The target is a zinc-finger domain-containing protein from Saccharomonospora.

Target sequence: MQRYLWQQAEGRRHAYDTARNPSPRAGESFTALCGQTVAPAPEDMIAGLWLAPTCHACEFQLAARVGWSRSELHRLRISQEGSTA

Starting antibody Fv, with heavy (HC) and light (LC) chains each numbered sequentially: VH: QVQLQESGPGLVKPSETLSLTCTVSGGYVLRFSYAWGWIRQPPGKGLEWIGSIYPIGSTNYNPSLKSRVTISVDTSKNQFSLKMNSMTAADTAVYYCARGPLHPSRETGLYQSQVLQYWGQGTLVTVSS VL: QSALTQPPSVSGAPGQRVAISCTGSSANIGDGNFVHWYQQLPRTAPKLLIYGNSNRPSGVPDRFSGSQSGTSASLVITGLQPEDEADYFCQSYDNSSNTVVFGTGTKVTVL

Co-folded model of the target and the binder:
Amino acid sequence: MQRYLWQQAEGRRHAYDTARNPSPRAGESFTALCGQTVAPAPEDMIAGLWLAPTCHACEFQLAARVGWSRSELHRLRISQEGSTA
Amino acid sequence: QVQLQESGPGLVKPSETLSLTCTVSGGYVLRFSYAWGWIRQPPGKGLEWIGSIYPIGSTNYNPSLKSRVTISVDTSKNQFSLKMNSMTAADTAVYYCARGPLHPSRETGLYQSQVLQYWGQGTLVTVSS
Amino acid sequence: QSALTQPPSVSGAPGQRVAISCTGSSANIGDGNFVHWYQQLPRTAPKLLIYGNSNRPSGVPDRFSGSQSGTSASLVITGLQPEDEADYFCQSYDNSSNTVVFGTGTKVTVL
């Protein structure tokens, strides 16, 4: 099992630590790497339907935890994308 | 917004190696939640997936092309690349780069939904002597 | 070796309904893998039209719909418009070859 996985919830794709929550389920809150507590809706459990923007804070935290260089983290920070109305 | 642009030679001689790059703008090429792919289309014909590269650098290639294809990432230039050896006339095609969201799988982590959301414009590569 | 089979062409008059089949096997569509559809206007890159069997991205008109059953999928265009004249490709994942597979392509002609 991978240590960090993604889950779509509340309009974003969030990363989480499987050691803390091994399997988020619909309607169950989990704490994302960004620190937010979010809950997937039933439609968020259909993995092939994930076109929601990536939570940038989650991605940054994941990159930091897996040891990206300072320069890579800087580039990730300044290249933020995926805003939705 | 994120944009993808292919670049490379329009003409390659038989038996030589094709090298193409896809330049990413409005975003970063190292993204954990996305995969990057190369697709080609011979003139007037259908789409053929060449391969994809995933966040930790793992790759998945079309078995019919695998022995002569390499996909790689250059983070300093915000690019990913296709290298294809031993080109023949049958490899003449428009080559596209693309990005799609990574689909998690509890067992493999990944690859079951490889929807291709953003595409480059495409670049024609002709293999001719 | 595994392509998804589509009719080479379909046609209809403006306002009519056309359907495009996408036939796979037990190793791809029949193994529960999603089907995606792309529209390719002349001399342009493909554009995502339907994803996850039946979902429309923002900006795709509701006259486009998709469905999946068994080893096959279908794209339906209702209220056919002249601008719908294009090539359409389905796409899935083949578990036996670990390959992204596209359909053979269908040219839609508006009469």
């Amino acid at each position: 099992m991978q240590r960090y996985l993604w889950q779509q919830a509340e309009g974003r794709r969030h990363a989480y630590d499987t050691a803390r929550n091994p399997s988020p389920r619909a309607g169950e809150s989990f704490t994302a790497l960004c620190g937010q507590t979010v809950a997937p809706a039933p439609e968020d459990m259909i993995a092939g339907l994930w076109l929601a923007p990536t939570c940038h804070a989650c991605e940054f935290q994941l990159a930091a935890r897996v040891g990206w260089s300072r320069s890579e983290l800087h580039r990730l920070r300044i290249s933020q994308e995926g805003s939705t109305a | 917004q994120v944009q993808l642009q292919e670049s490379g030679p329009g003409l390659v001689k038989p038996s030589e190696t094709l090298s193409l790059t896809c330049t990413v703008s409005g975003g970063y090429v190292l993204r954990f939640s996305y995969a990057w792919g190369w697709i080609r289309q011979p003139p007037g014909k259908g789409l053929e997936w060449i391969g994809s590269i995933y966040p930790i650098g793992s790759t998945n290639y079309n078995p019919s092309l695998k022995s002569r294809v390499t996909i790689s990432v250059d983070t300093s230039k915000n690019q990913f690349s296709l290298k294809m050896n031993s080109m023949t006339a049958a490899d003449t095609a428009v080559y596209y780069c693309a990005r799609g969201p990574l689909h998690p799988s509890r067992e493999t982590g990944l690859y079951q939904s490889q929807v291709l959301q953003y595409w480059g414009q495409g670049t024609l590569v002709t293999v001719s002597s | 070796q595994s392509a998804l089979t589509q009719p080479p062409s379909v046609s209809g008059a403006p306002g009519q309904r056309v359907a495009i089949s996408c036939t796979g096997s037990s190793a791809n569509i029949g193994d529960g893998n999603f089907v995606h559809w792309y529209q390719q206007l002349p001399r342009t890159a493909p554009k995502l039209l339907i994803y996850g069997n039946s979902n429309r991205p923002s900006g795709v008109p509701d006259r486009f719909s998709g469905s999946q059953s068994g080893t096959s999928a279908s794209l339906v265009i209702t209220g056919l418009q002249p601008e719908d004249e294009a090539d359409y490709f389905c796409q899935s994942y083949d578990n036996s070859s670990n390959t992204v597979v596209f359909g053979t392509g269908t040219k839609v002609t508006v009469l």

All structures and changes in binding described here are predictions, not measurements.

## Variant 1

What does LC p.Gly52Glu do in CDR-L2?

Predicted affinity decreases. The swap puts a negative charge where there was no side chain, but neither design can be placed reliably on the target, so no contact explains the result. The starting design stays.

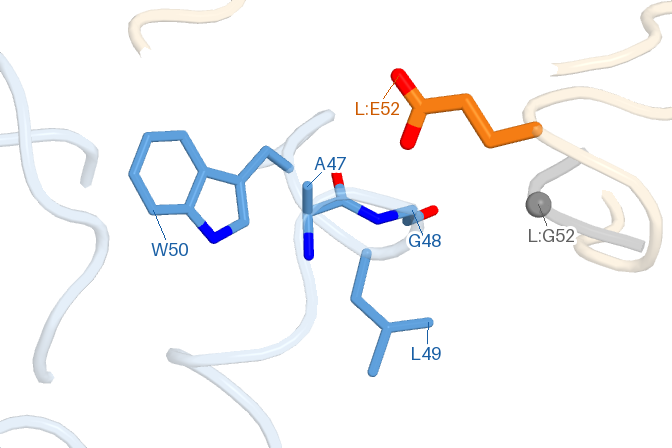
LC p.Gly52Glu, with the old residue in gray, the new in orange, and target Ala47, Gly48, Leu49 and Trp50 in blue. In every panel, a dashed line is a polar contact in that particular model; a bond that most other predictions lack is treated as absent in the text.

## Variant 2

How does a glutamate fare in CDR-H1, as HC p.Tyr28Glu?

Predicted affinity is essentially unchanged. The binding arrangement remains uncertain with either the aromatic ring or the acid, so little can be learned about this position. The swap is not kept.

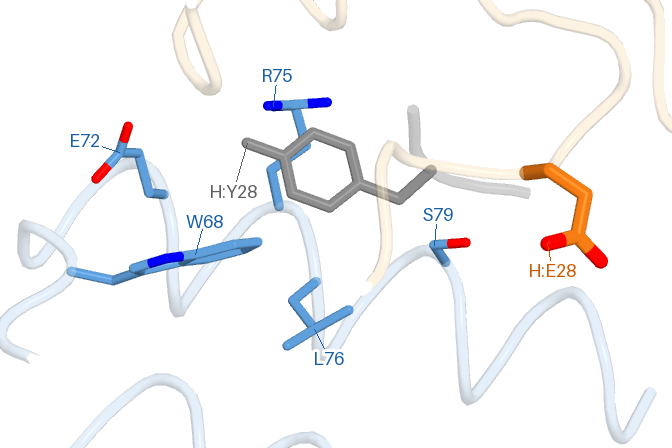
HC p.Tyr28Glu with target Trp68, Arg75, Leu76 and Ser79.

## Variant 3

What follows from shortening a CDR-H1 side chain with HC p.Leu30Val?

Predicted affinity increases. The antibody now adopts a well-defined position, with HC Val30 against target Trp68 and Arg75. Valine's compact hydrocarbon may suit the tryptophan ring and the arginine's nonpolar stem, though leucine offers no reliable contacts for comparison. This becomes the best design so far.

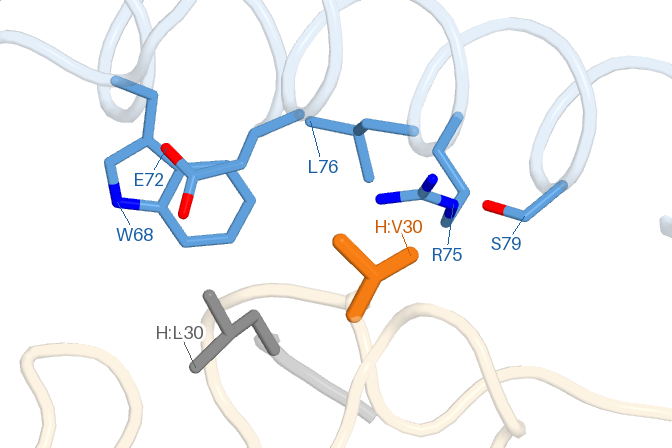
HC p.Leu30Val with target Trp68, Glu72 and Arg75.

## Variant 4

What if that valine becomes an acid, through HC p.Val30Asp?

Predicted affinity decreases. Valine's packing against target Trp68 and Arg75 gives way to an uncertain complex. Although aspartate could in principle pair with the arginine, its short, charged side chain probably sits poorly beside the tryptophan and near target Glu72. Valine stays.

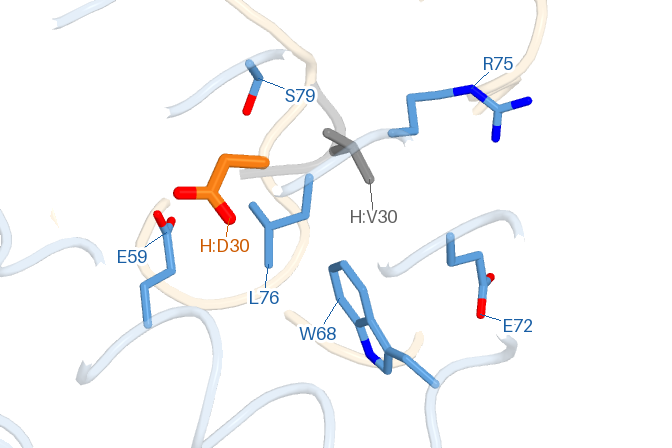
HC p.Val30Asp overlaid on the earlier pose, with target Trp68, Glu72 and Arg75.

## Variant 5

How does HC p.Val30Pro fare alongside the CDR-H3 swaps HC p.Leu110Ile and HC p.Gln114Arg?

Together they decrease predicted affinity. Beforehand, HC Val30 rests on target Trp68 and Arg75, HC Leu110 grazes target Gln2, and HC Gln114 has no consistent partner. Afterward, no dependable arrangement emerges. Proline may distort CDR-H1, but its effect cannot be separated from the others, and none is kept.

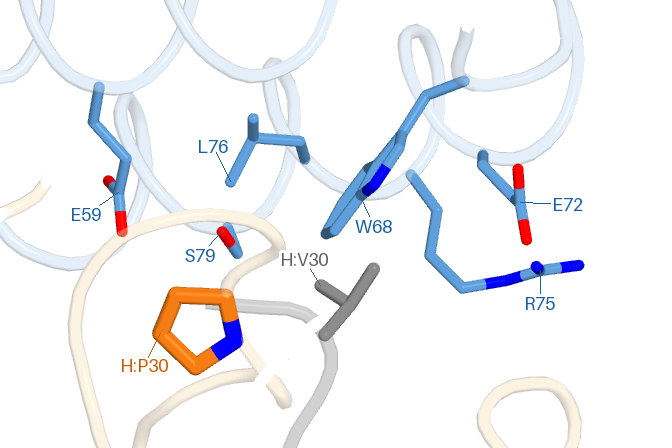
HC p.Val30Pro overlaid on the earlier pose, with target Trp68 and Arg75.

## Variant 6

What does one extra carbon do in HC p.Val30Ile?

Predicted affinity holds about level. Isoleucine retains target Trp68 and Arg75 and also reaches Glu72 and Leu76 on the target helix. Elsewhere, new hydrogen bonds form to target Thr54 and Arg13, while packing against target Val66, Pro22 and Ala47 disappears. Gains and losses may cancel, and the valine version remains the best design so far.

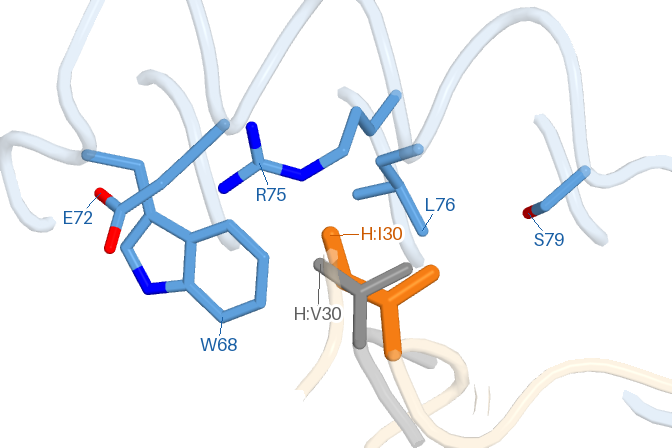
HC p.Val30Ile with target Trp68, Glu72, Arg75 and Leu76.

## Variant 7

What comes of combining HC p.His103Tyr in CDR-H3, LC p.Phe34Trp in CDR-L1 and LC p.Asn55Val in CDR-L2?

The result is a decrease in predicted affinity. The original residues all face one target loop: HC His103 lies against its Trp50, LC Phe34 meets its Ala47, and LC Asn55 skims its Ile46. The variant has no clear placement. Larger rings might crowd this loop, but no single swap can be blamed. The set is dropped.

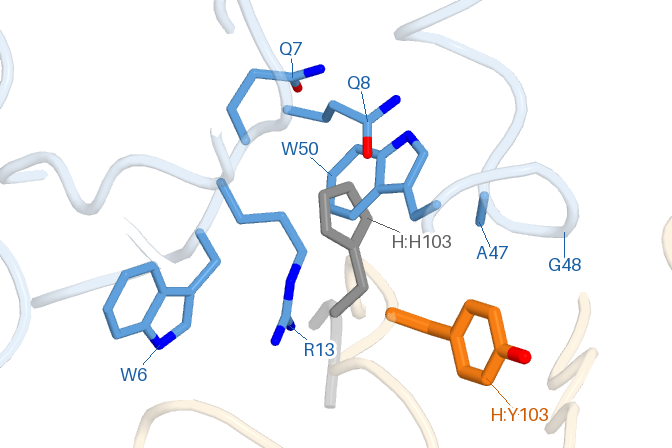
HC p.His103Tyr with target Trp6, Ala47 and Trp50.

## Variant 8

What happens when HC p.His103Tyr comes instead with HC p.Val30Arg and HC p.Phe32Leu in CDR-H1?

Predicted affinity increases. HC Arg30 keeps valine's contact with target Trp68, gives up target Arg75, and forms a salt bridge with target Glu72. Arginine plausibly suits this spot by offering both a nonpolar stem and a positive tip.

HC Leu32 preserves phenylalanine's packing against target Glu59, Leu62, Ala63 and Trp68, though not Val66. Its backbone still hydrogen-bonds to target Glu59 and now also to Trp6. HC Tyr103 adds target Ala47 to the existing Trp50 contact.

The antibody also shifts, bringing HC Tyr28 against target Trp68, Arg75 and Leu76, while HC Pro104 and Arg106 lose hydrogen bonds to the target backbone. No swap earns the credit alone, and all three enter the best design so far.

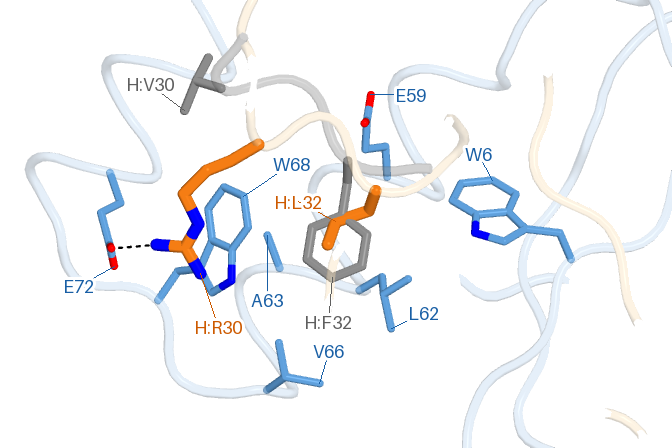
HC p.Phe32Leu and HC p.Val30Arg with target Trp6, Glu59, Leu62, Trp68 and Glu72.

## Variant 9

How does CDR-H3 respond to HC p.Gly109Asp?

Predicted affinity decreases. Glycine brushes target Leu5, whereas aspartate finds no lasting partner. Over in CDR-H1, HC Ser33 gains a hydrogen bond to target Arg13, and HC Arg31 loses its bond to target Thr54. These contacts give no clear explanation, though the loop may need glycine's flexibility. Glycine stays.

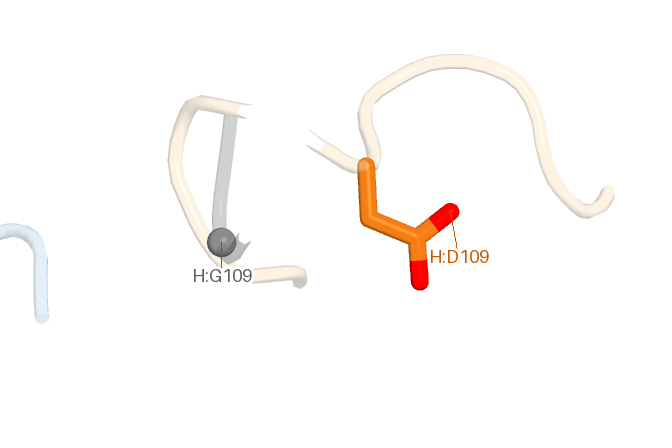
HC p.Gly109Asp, with the earlier binder overlaid on the new pose and no target residue near enough to draw.

## Variant 10

What is the joint effect of HC p.Gly27Tyr in CDR-H1 with HC p.Leu102Pro and HC p.Pro104Asn in CDR-H3?

Predicted affinity decreases sharply. In the best design so far, HC Gly27 just reaches target Ser79, HC Leu102 lightly meets target Trp6, Arg13 and Trp50, and HC Pro104 sits against that same Trp50. The variant cannot be positioned with confidence. Replacing a glycine and relocating a proline could reshape both loops, although the individual effects are unknown. None is kept.

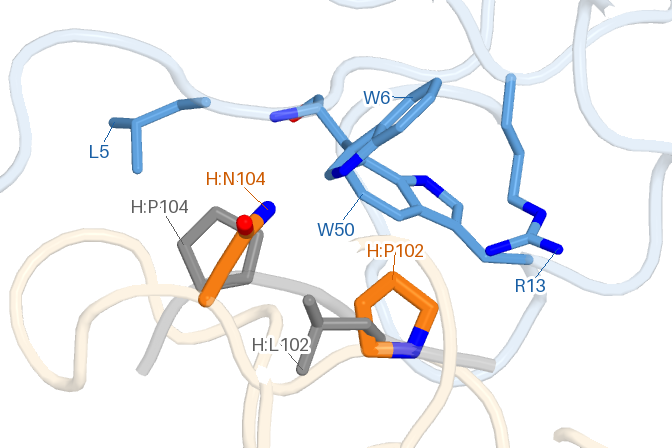
HC p.Pro104Asn and HC p.Leu102Pro overlaid on the earlier pose, with target Leu5, Trp6, Arg13 and Trp50.

## Variant 11

What happens when HC p.Arg31Phe trades a CDR-H1 charge for a ring?

There is a large decrease in predicted affinity. Arginine hydrogen-bonds to target Thr54 and lies along target Glu59, forming a salt bridge with it. Phenylalanine can make neither polar interaction and holds no stable contact. HC Leu32 also loses its packing against target Glu59, although HC Leu102 gains some against target Trp6. This polar patch appears to favor a positive hydrogen-bond donor, and arginine stays.

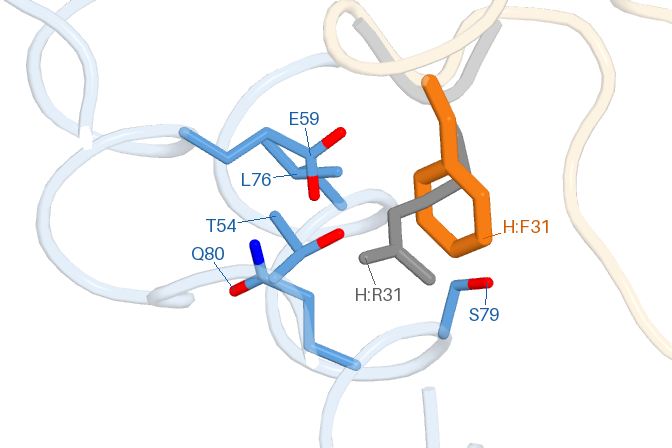
HC p.Arg31Phe with target Thr54, Glu59 and Ser79.

## Variant 12

One position along, what does HC p.Leu32Pro do?

It decreases predicted affinity. Proline still packs against target Glu59, Leu62 and Trp68 and keeps the backbone hydrogen bond to target Trp6. However, the backbone bond to target Glu59 and the contact with target Ala63 vanish, as does the bond from HC Arg31 to target Thr54. Proline has no backbone NH to donate, which is a likely cause. Leucine is retained.

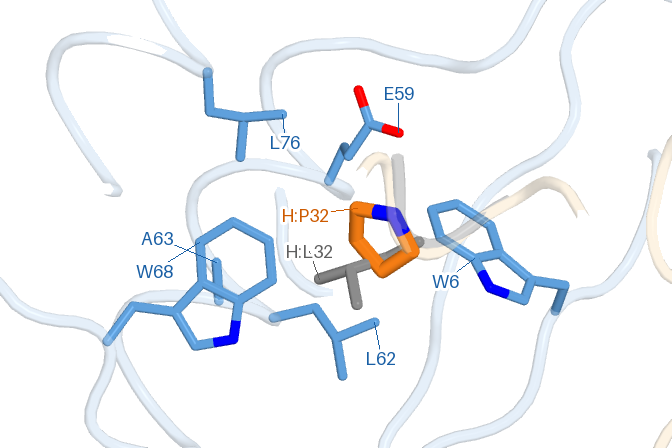
HC p.Leu32Pro with target Trp6, Glu59, Leu62, Ala63 and Trp68.

## Variant 13

How do HC p.Arg31His in CDR-H1, HC p.Tyr111Gln in CDR-H3 and the framework swap LC p.Tyr51Arg fare together?

Predicted affinity decreases. HC His31 touches and hydrogen-bonds to target Glu59 and Ser79, but lacks arginine's salt bridge and its bond to target Thr54. HC Tyr111 lies against target Gln2, Leu5 and Trp6 and bonds to the backbone of target Tyr4 and Trp6, whereas glutamine only grazes Gln2 and Leu5. LC Arg51 preserves tyrosine's contacts with target Leu49 and Leu51. The HC losses seem the likelier cause, though neither is isolated, and all three swaps are discarded.

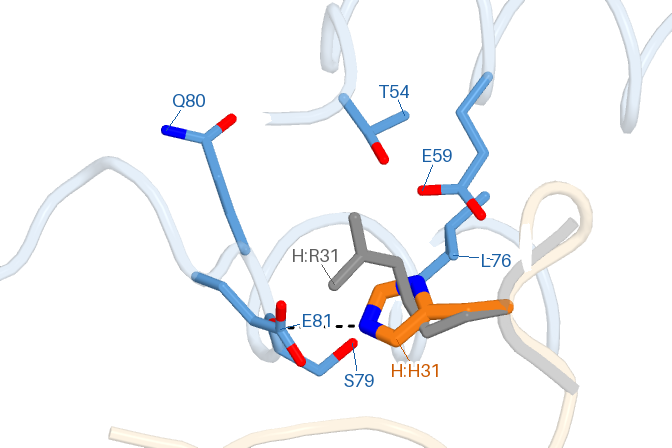
HC p.Arg31His with target Thr54, Glu59 and Ser79.

## Variant 14

What does a positive charge do in CDR-L2, as LC p.Gly52Lys?

Predicted affinity decreases steeply. Glycine lightly touches target Gly48 and Leu49, while lysine meets target Glu43 instead. Neighboring LC Tyr51 loses target Leu49, and farther away HC Tyr28 loses target Ser79 and HC Arg31 its bond to target Thr54. Since glutamate here also lowers predicted affinity in the starting design, limited room or backbone geometry is a better guess than the sign of the charge. Glycine stays.

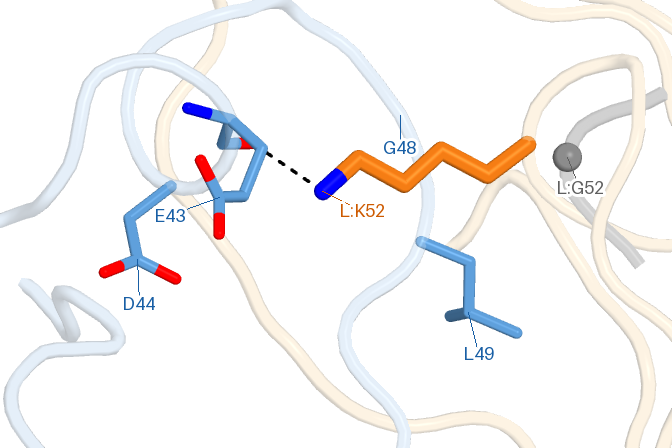
LC p.Gly52Lys with target Glu43, Asp44, Gly48 and Leu49.

## Variant 15

Where does HC p.Tyr28Phe in CDR-H1 lead when joined by HC p.Pro104Val and HC p.Tyr111Arg in CDR-H3?

The combination greatly decreases predicted affinity. HC Phe28 keeps target Arg75 and Leu76 but loses Trp68 and Ser79. HC Val104 meets target Leu5 in place of Trp50, and HC Arg111 sustains none of tyrosine's packing or hydrogen bonds near the target's N-terminus. Contacts with target Thr54 and Arg13 are also lost elsewhere. Any of the swaps could contribute, and none is carried forward.

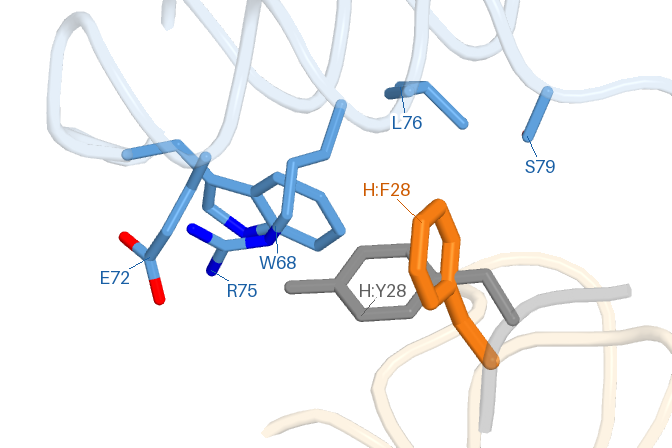
HC p.Tyr28Phe with target Trp68, Arg75, Leu76 and Ser79.

## Variant 16

What happens when HC p.Ser113Val makes a small CDR-H3 side chain nonpolar?

Predicted affinity increases greatly. Neither serine nor valine consistently touches the target, so direct contact does not explain it. Elsewhere, framework residue HC Asn78 gains packing and a hydrogen bond with target Arg75, and HC Arg106 bonds to the backbone of target Pro24, while LC Phe34 loses target Gly48. Valine's branched side chain restricts the backbone and may steady a favorable loop shape. The swap is kept.

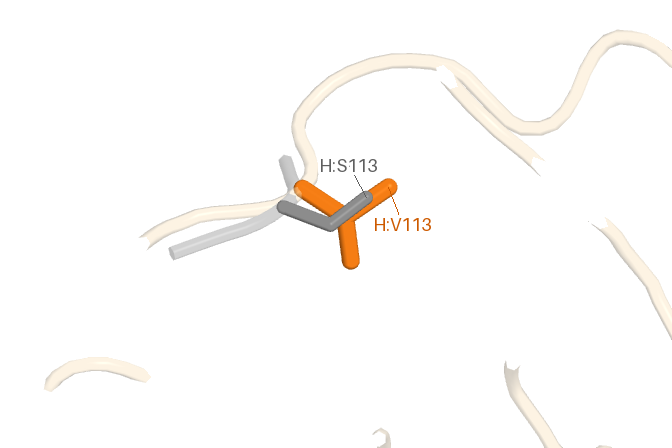
HC p.Ser113Val, with no target residue near enough to draw.

## What the predictions favor

Variant 16 is the best design overall, with far higher predicted affinity than the start. It carries HC p.Leu30Arg (by way of valine), HC p.Phe32Leu, HC p.His103Tyr and HC p.Ser113Val.

Final sequence: VH: QVQLQESGPGLVKPSETLSLTCTVSGGYVRRLSYAWGWIRQPPGKGLEWIGSIYPIGSTNYNPSLKSRVTISVDTSKNQFSLKMNSMTAADTAVYYCARGPLYPSRETGLYQVQVLQYWGQGTLVTVSS VL: QSALTQPPSVSGAPGQRVAISCTGSSANIGDGNFVHWYQQLPRTAPKLLIYGNSNRPSGVPDRFSGSQSGTSASLVITGLQPEDEADYFCQSYDNSSNTVVFGTGTKVTVL

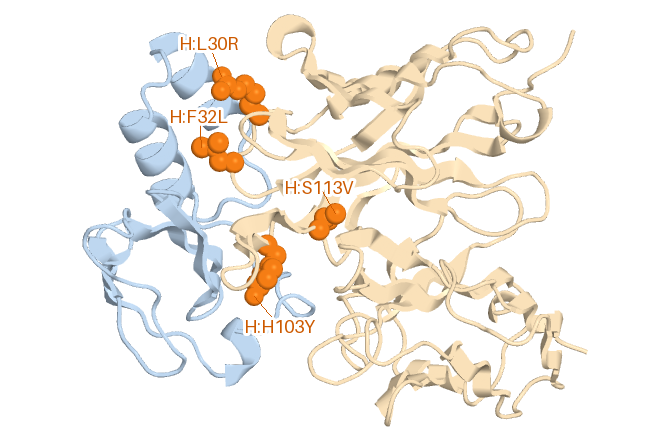
The whole final complex, with the target in pale blue, the binder in pale orange, and side chains that differ from the start as orange spheres.

Along the target's helices, the predictions favor a CDR-H1 that combines nonpolar packing with positive charge. HC Tyr28, Arg30 and Leu32 gather around target Trp68, while HC Arg30 pairs with target Glu72 and HC Arg31 with target Glu59 and Glu81. Single swaps support arginine at HC 31 and suggest a need for a backbone NH at HC 32. Valine and isoleucine fare alike at HC 30, and the evidence for arginine there comes only from a combination.

Against the target loop from Ile46 to Leu51, the favored side chains are mostly aromatic or nonpolar: HC Pro101, Tyr103 and Pro104 on target Trp50, with LC Phe34 and Tyr51 on target Leu49. HC Tyr111 holds target Gln2, and valine is strongly preferred over serine at HC 113, apparently for indirect reasons.

The predictions disfavor aspartate at HC 30, phenylalanine at HC 31, proline at HC 32, and the charged replacements tried for the glycines at LC 52 and HC 109. Even positions with little or no target contact deserve care, because they can change predicted affinity greatly in either direction.